The target was a thioredoxin domain-containing protein from Batrachochytrium dendrobatidis, with this sequence: MVTPGTTIEAGDDLDAILRQAHHIPVIVDFYADWCGPCRILGPVLEKLVSANGKCILVKVNIDEAQEVSSRYQIASLPTVAAFRDGVLVDSFLGSRDPTFIKEFIEKISK

The starting design was an 81-residue minibinder: DELPRLIERFRRKNRRMYESLVRQVEDFLELVERIAENGGNGEDAEFLEELAEVLMEQYERYQNFNRRMLRKILREFRREQ

The site centered on the target's Trp34-Cys35-Gly36-Pro37 segment and its loops around Leu77 and Ser95. The binder's first helix ran past Trp34 and along both loops, while its second covered Gly36, Pro37, Arg39 and Ile40. All structures and effects on binding described here were computed, not measured. Each variant was made by mutating the best design so far, the template, and was compared with it.

The predicted outcome of Arg23→Tyr/Arg34→Tyr/Glu50→Leu/Gln58→Val for target engagement was a large loss. In the template, Arg23 lay against the target's Leu93, Glu50 against Ile40, and Gln58 against Trp34 and Cys35 with a hydrogen bond to the Gly36 backbone. The binder's Arg34 had no steady partner. The variant could not be placed reliably, and no single mutation could be blamed.

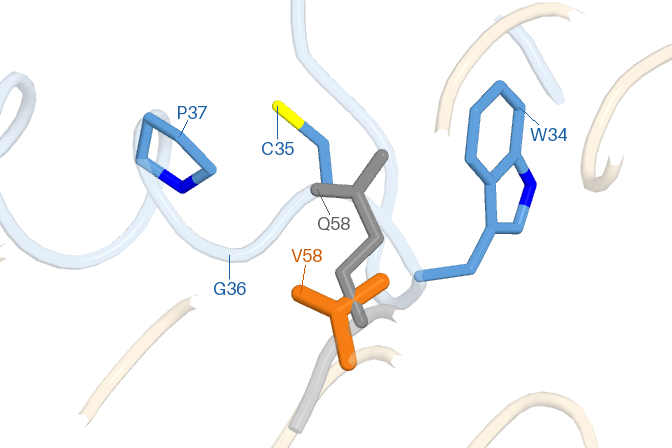
Gln58→Val beside the target's Trp34, Cys35, Gly36 and Pro37, with the old side chain gray, the new one orange and target residues blue. Each close-up shows one of several predicted models, with close polar atoms joined by dashes; the description keeps to bonds found in a majority of the models.

Given Gln58→Leu alone, predicted binding dropped sharply, again without a reliable pose. Leucine cannot reproduce glutamine's hydrogen bond to the target's Gly36 backbone, and in these surroundings its nonpolar surface apparently did not compensate.

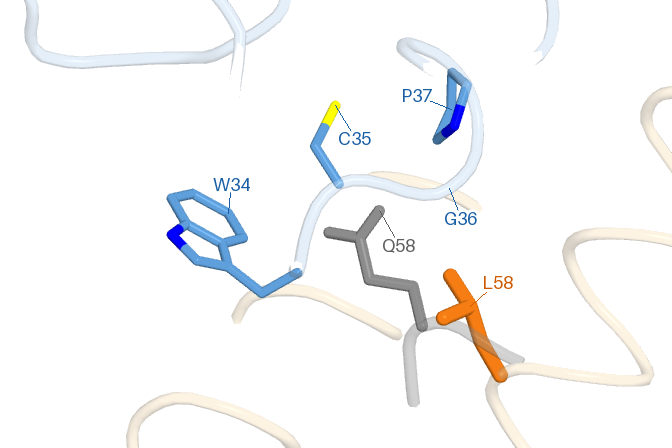
Gln58→Leu with the target's Trp34, Cys35, Gly36 and Pro37.

Gln24→Asn appeared in the predictions to boost binding greatly, and became the template. Like glutamine, asparagine touched the target's Pro37 and hydrogen-bonded to the Leu77 backbone, while the binder's Gln58 lost its packing with Trp34 and Cys35. These contacts did not explain the gain, though a shorter amide may make the same bond with less strain.

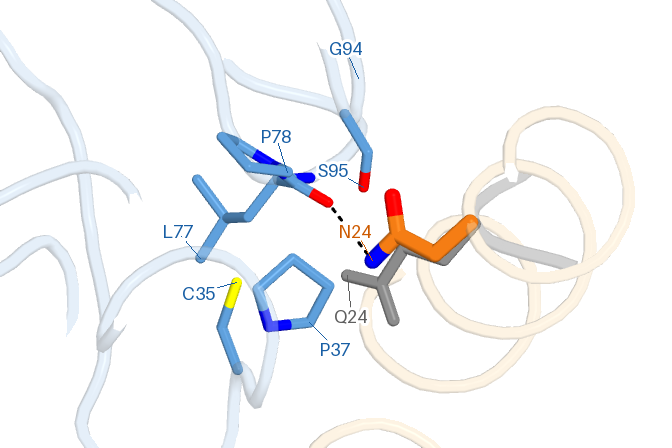
Gln24→Asn among the target's Cys35, Pro37, Leu77, Pro78, Gly94 and Ser95.

Introduced into this template, Asn24→Tyr severely compromised predicted affinity and left the pose uncertain. A large ring probably could neither fit beside the target's Pro37 nor replace the amide's bond to Leu77.

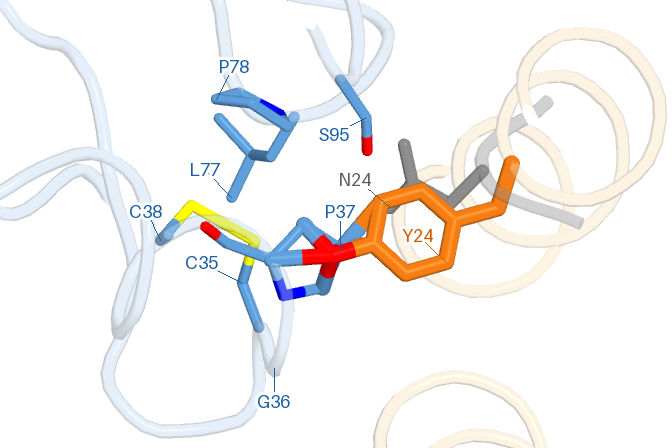
Asn24→Tyr near the target's Cys35, Pro37, Leu77 and Ser95.

The computed affinity conferred by Arg16→Gln/Glu19→Phe/Glu50→Trp/Gln58→Leu trailed far behind the template's, and no dependable pose emerged. Arg16 had contacted the target's Trp34, Ile62 and Ile74 backbone, Glu19 had grazed Ala75 and Ser76, and Glu50 had met Ile40. Gln58→Leu had already fared badly alone, so little could be concluded about the other mutations.

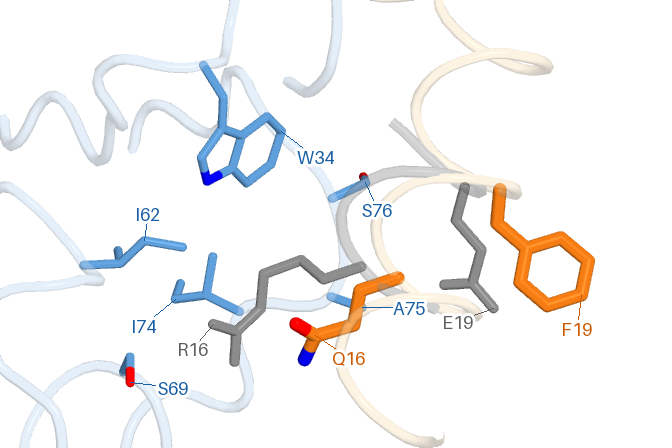
Arg16→Gln/Glu19→Phe laid onto the template's pose, near the target's Trp34, Ile62, Ile74, Ala75 and Ser76.

Computed against the template, Arg16→Thr was positive for binding and was carried forward. Threonine kept the contact with the target's Trp34 but gave up Ile62 and the hydrogen bond to the Ile74 backbone. That longer reach was evidently dispensable, and a compact side chain may have sat more easily against the indole ring.

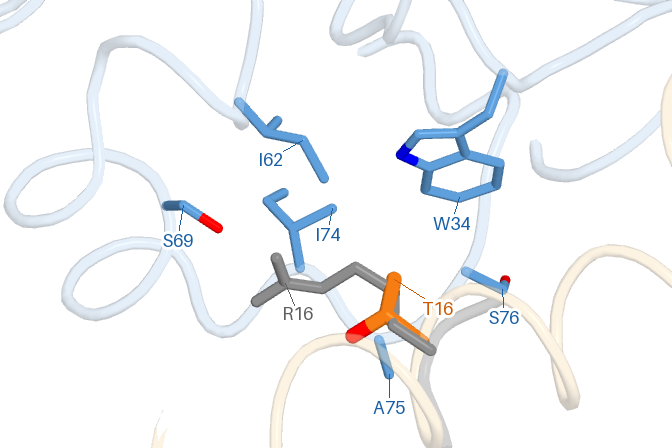
Arg16→Thr with the target's Trp34, Ile62, Ile74 and Ser76.

The modelled outcome of Leu55→Arg was a loss of binding. Leucine had rested against the target's Pro37, which arginine only brushed. The binder's Gln58 also lost its bond to Gly36, although Asp27 gained contact with Gly94. The nonpolar proline ring seemed better served by a hydrophobic neighbor than by a charged one.

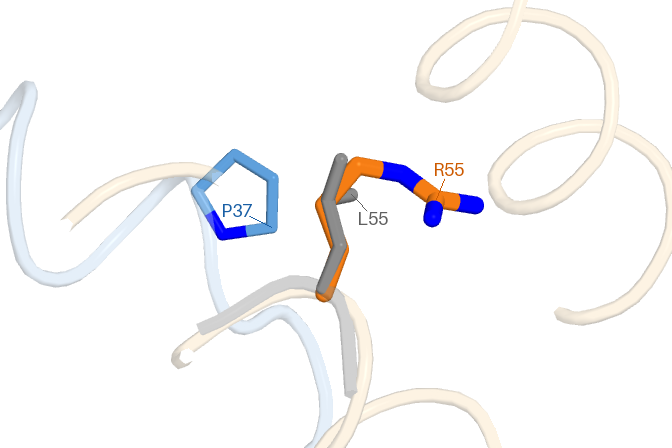
Leu55→Arg beside the target's Pro37.

With Asn24→Tyr/Asp27→Ser/Phe47→Asp/Val54→Gln, predicted binding fell steeply and the binder had no trustworthy placement. Tyr24 had been damaging alone and may have sufficed. The variant also altered Asp27, which bonded to the target's Ser95 backbone, and put polar groups where Phe47 had covered Asp97 and Pro98 and Val54 had covered Gly36, Pro37 and Ile40.

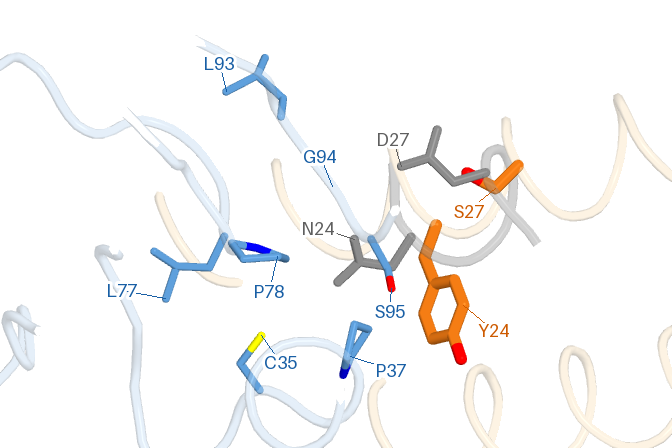
Asn24→Tyr/Asp27→Ser near the target's Pro37, Leu77, Gly94 and Ser95.

Ser20→Met/Arg23→Leu/Val54→Met/Glu57→Asp appeared to compromise predicted binding badly. Met20 still touched the target's Trp34, Ser76 and Leu77 but lacked serine's bond to the Leu77 backbone. Leu23 merely grazed Ser76, Met54 traded Pro37 for Arg39, and Asp57 kept the salt bridge to Arg39. The binder's Asn24 and Asp27 also lost their backbone bonds to Leu77 and Ser95, suggesting that the mutations together had unseated the first helix.

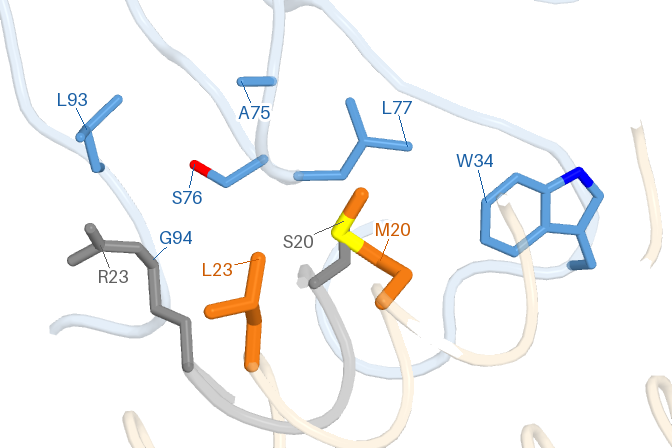
Ser20→Met/Arg23→Leu with the target's Trp34, Ser76, Leu77, Leu93 and Gly94.

Introducing Arg12→Gln/Thr16→Asp/Glu50→Tyr/Arg61→Met gave a much poorer predicted affinity. Position 12 stayed clear of the target, Asp16 scarcely reached Trp34, and Tyr50 still met Ile40. Met61 lay against Asp33 and Trp34, removing a like-charge pairing with the target's Arg39. Any relief was outweighed, perhaps because the binder's Ser20 lost both Ser76 and Leu77, including its backbone bond, even as Arg23 gained packing with Ser76.

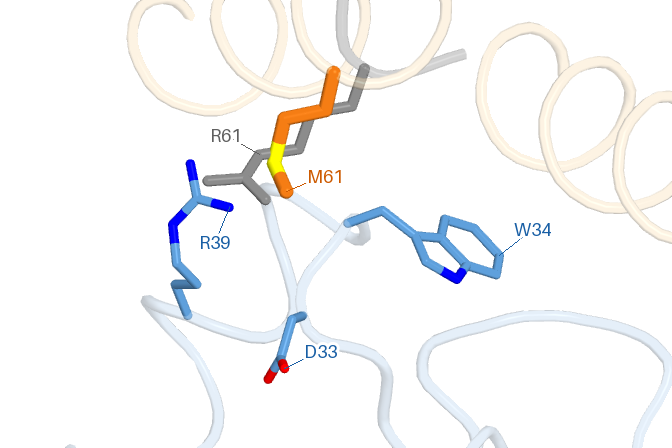
Arg61→Met with the target's Asp33, Trp34 and Arg39.

The affinity predicted for Arg23→Trp fell far short of the template's. Arginine had hydrogen-bonded to the target's Ser76 and stretched across Leu93 and Gly94, whereas tryptophan made only a glancing contact with Ser76. The rigid ring apparently could not follow the path of a slender, flexible chain.

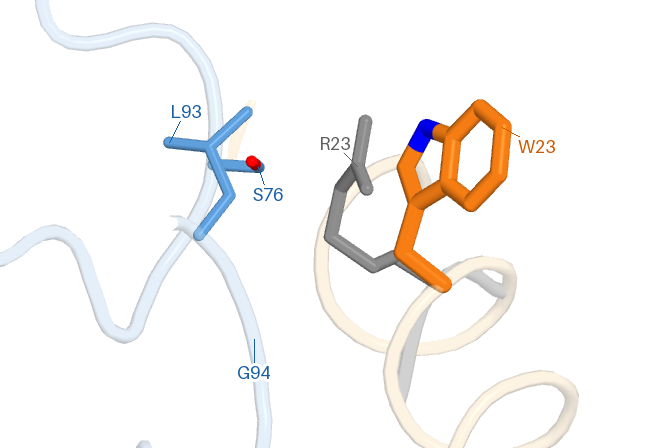
Arg23→Trp with the target's Ser76, Leu93 and Gly94.

Computed against the template, Thr16→Tyr/Arg23→Lys/Glu50→Gly/Gln58→Lys was strongly negative for binding and yielded no credible pose. The mutations affected contacts with the target's Trp34, Ser76, Leu93, Ile40 and Gly36. Crowding by Tyr16, a helix loosened by Gly50 and the charge on Lys58 were all plausible causes, but none was isolated.

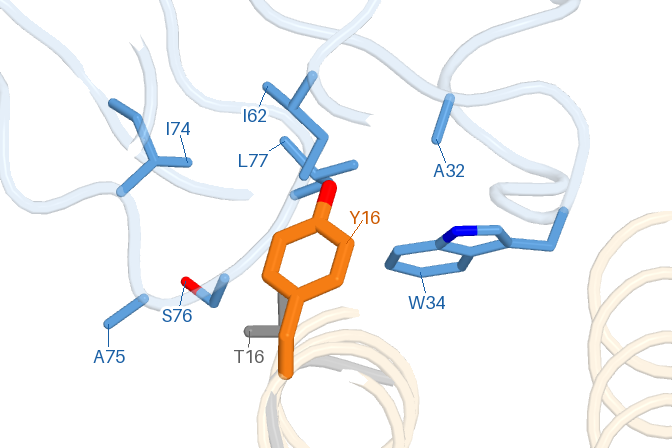
Thr16→Tyr laid onto the template's pose, near the target's Trp34, Ile62, Ile74 and Ser76.

The expected outcome of Leu31→Val was weaker engagement. Leucine had lightly touched the target's Ser95 and Asp97, and valine made no steady contact. Either that peripheral touch mattered, or the β-branched side chain suited the helix less well.

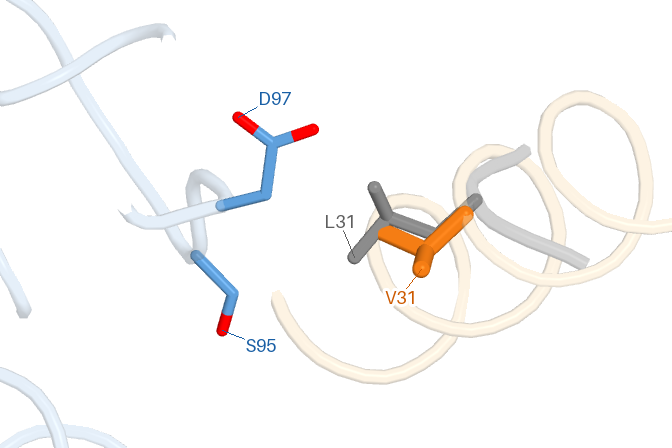
Leu31→Val near the target's Ser95 and Asp97.

Given Arg23→Lys, predicted binding stayed about level, and the template kept arginine. Lysine retained the target's Leu93 while losing Gly94 and the hydrogen bond to Ser76. Set beside the tryptophan result, this suggested that a long, flexible cation reaching Leu93 mattered more than that bond.

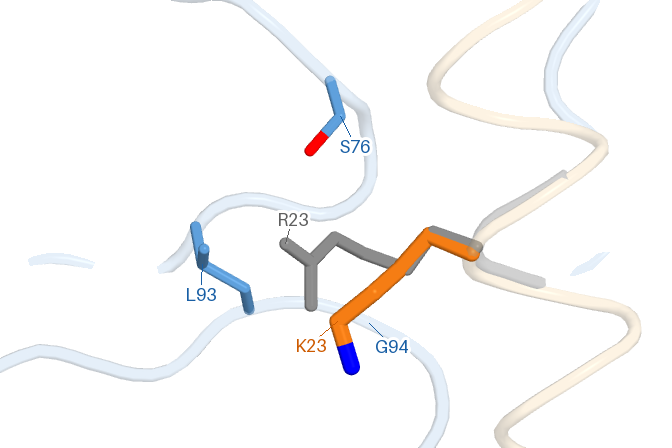
Arg23→Lys with the target's Ser76, Leu93 and Gly94.

Val54→Ala appeared roughly neutral for predicted binding and was not adopted. Alanine still met the target's Gly36, Pro37 and Ile40, so the helix probably passed close enough for a methyl group to serve.

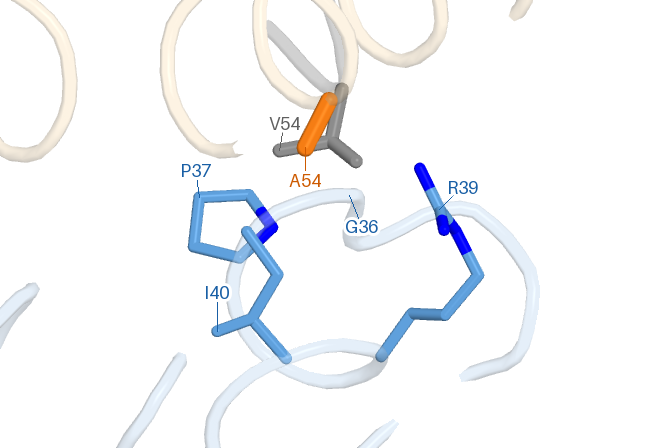
Val54→Ala facing the target's Gly36, Pro37, Arg39 and Ile40.

Introduced together, Ser20→Arg/Phe47→Ile/Val54→Ala/Arg61→Lys greatly reduced predicted affinity and left the binder's position unresolved. Ala54 had been tolerated alone. Arg20 was a likely suspect, since serine had nestled among the target's Trp34, Ser76 and Leu77, but altered contacts from position 47 to Pro98 or from position 61 to Trp34 could also have contributed.

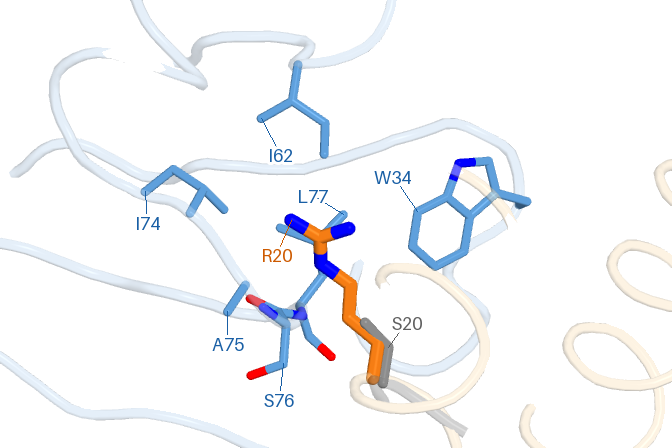
Ser20→Arg laid onto the template's pose, near the target's Trp34, Ser76 and Leu77.

The modelled affinity conferred by Leu51→Tyr trailed the template's. Leucine had bridged the target's Pro37, Ile40 and Ser95. Tyrosine lost Ile40, and the binder's Phe47 lost Asp97, suggesting that the larger, flatter side chain disturbed the local packing.

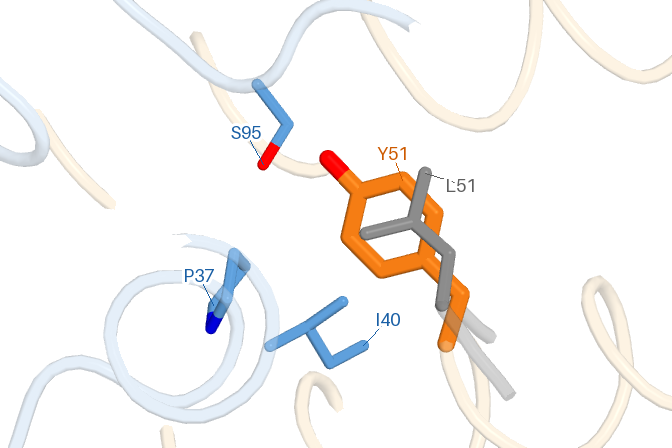
Leu51→Tyr with the target's Pro37, Ile40 and Ser95.

Computed against the template, Ala36→Arg/Val54→Gly/Glu57→Asp/Gln58→Leu was positive for binding and was kept. The binder's Arg36 had no steady target contact, Gly54 only skimmed Gly36, Pro37 and Ile40, and Asp57 preserved the salt bridge to Arg39. Leu58 exchanged the Gly36 hydrogen bond and Cys35 contact for packing with Trp34 and Pro37. Elsewhere, Asn24 gained bonds to the backbone and side chain of the target's Ser95, while Ser20 lost Ser76 and Arg23 neared the like-charged Arg96.

Gln58→Leu had been very costly alone in the starting design, so its effect evidently depended on context. Removing the side chain at position 54 may have let the helix settle and leucine fit, but no mutation could be credited individually.

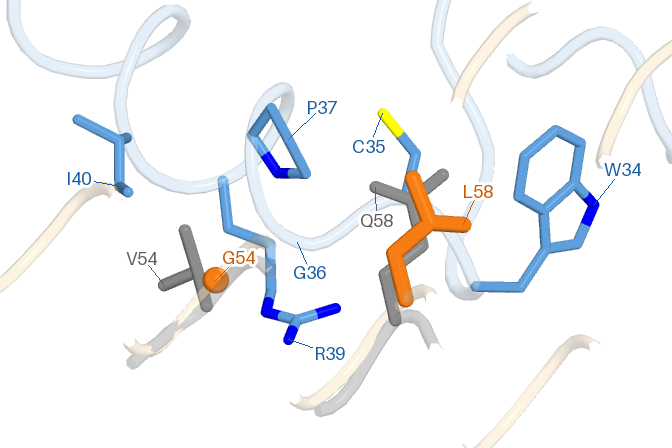
Gln58→Leu/Val54→Gly with the target's Trp34, Gly36, Pro37, Arg39 and Ile40.

That variant was the best overall, with a confidently modelled interface and far better predicted binding than the starting design. It carried Arg16→Thr/Gln24→Asn/Ala36→Arg/Val54→Gly/Glu57→Asp/Gln58→Leu: DELPRLIERFRRKNRTMYESLVRNVEDFLELVERIRENGGNGEDAEFLEELAEGLMDLYERYQNFNRRMLRKILREFRREQ

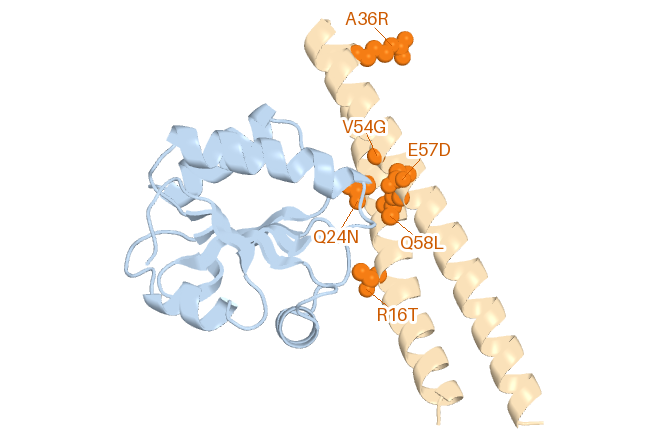
The final complex, with the target pale blue, the binder pale orange and side chains that differ from the start shown as orange spheres.

Overall, the predictions favored compact side chains on the binder's first helix: Thr16 against the target's Trp34, Ser20 and Asn24 bonding to the Leu77 backbone, and Asn24 and Asp27 bonding to Ser95. Of these, only positions 16 and 24 were tested singly. Position 23 suited arginine or lysine reaching Leu93, and position 31 preferred leucine to valine.

On the second helix, they favored Leu51 and Leu55 around the target's Pro37, and allowed a small residue at position 54. Leucine at position 58 was favored only in the combination that included Gly54, so the two are best carried together. The best design also had Phe47 over the target's Pro98, and salt bridges from the binder's Lys13, Asp27, Arg34 and Asp57 to Asp63, Arg96, Asp97 and Arg39 respectively, although their separate contributions were untested. The predictions argued against large aromatic rings at positions 23, 24 and 51, arginine at position 55, and combinations that broke the first helix's hydrogen bonds to the target backbone.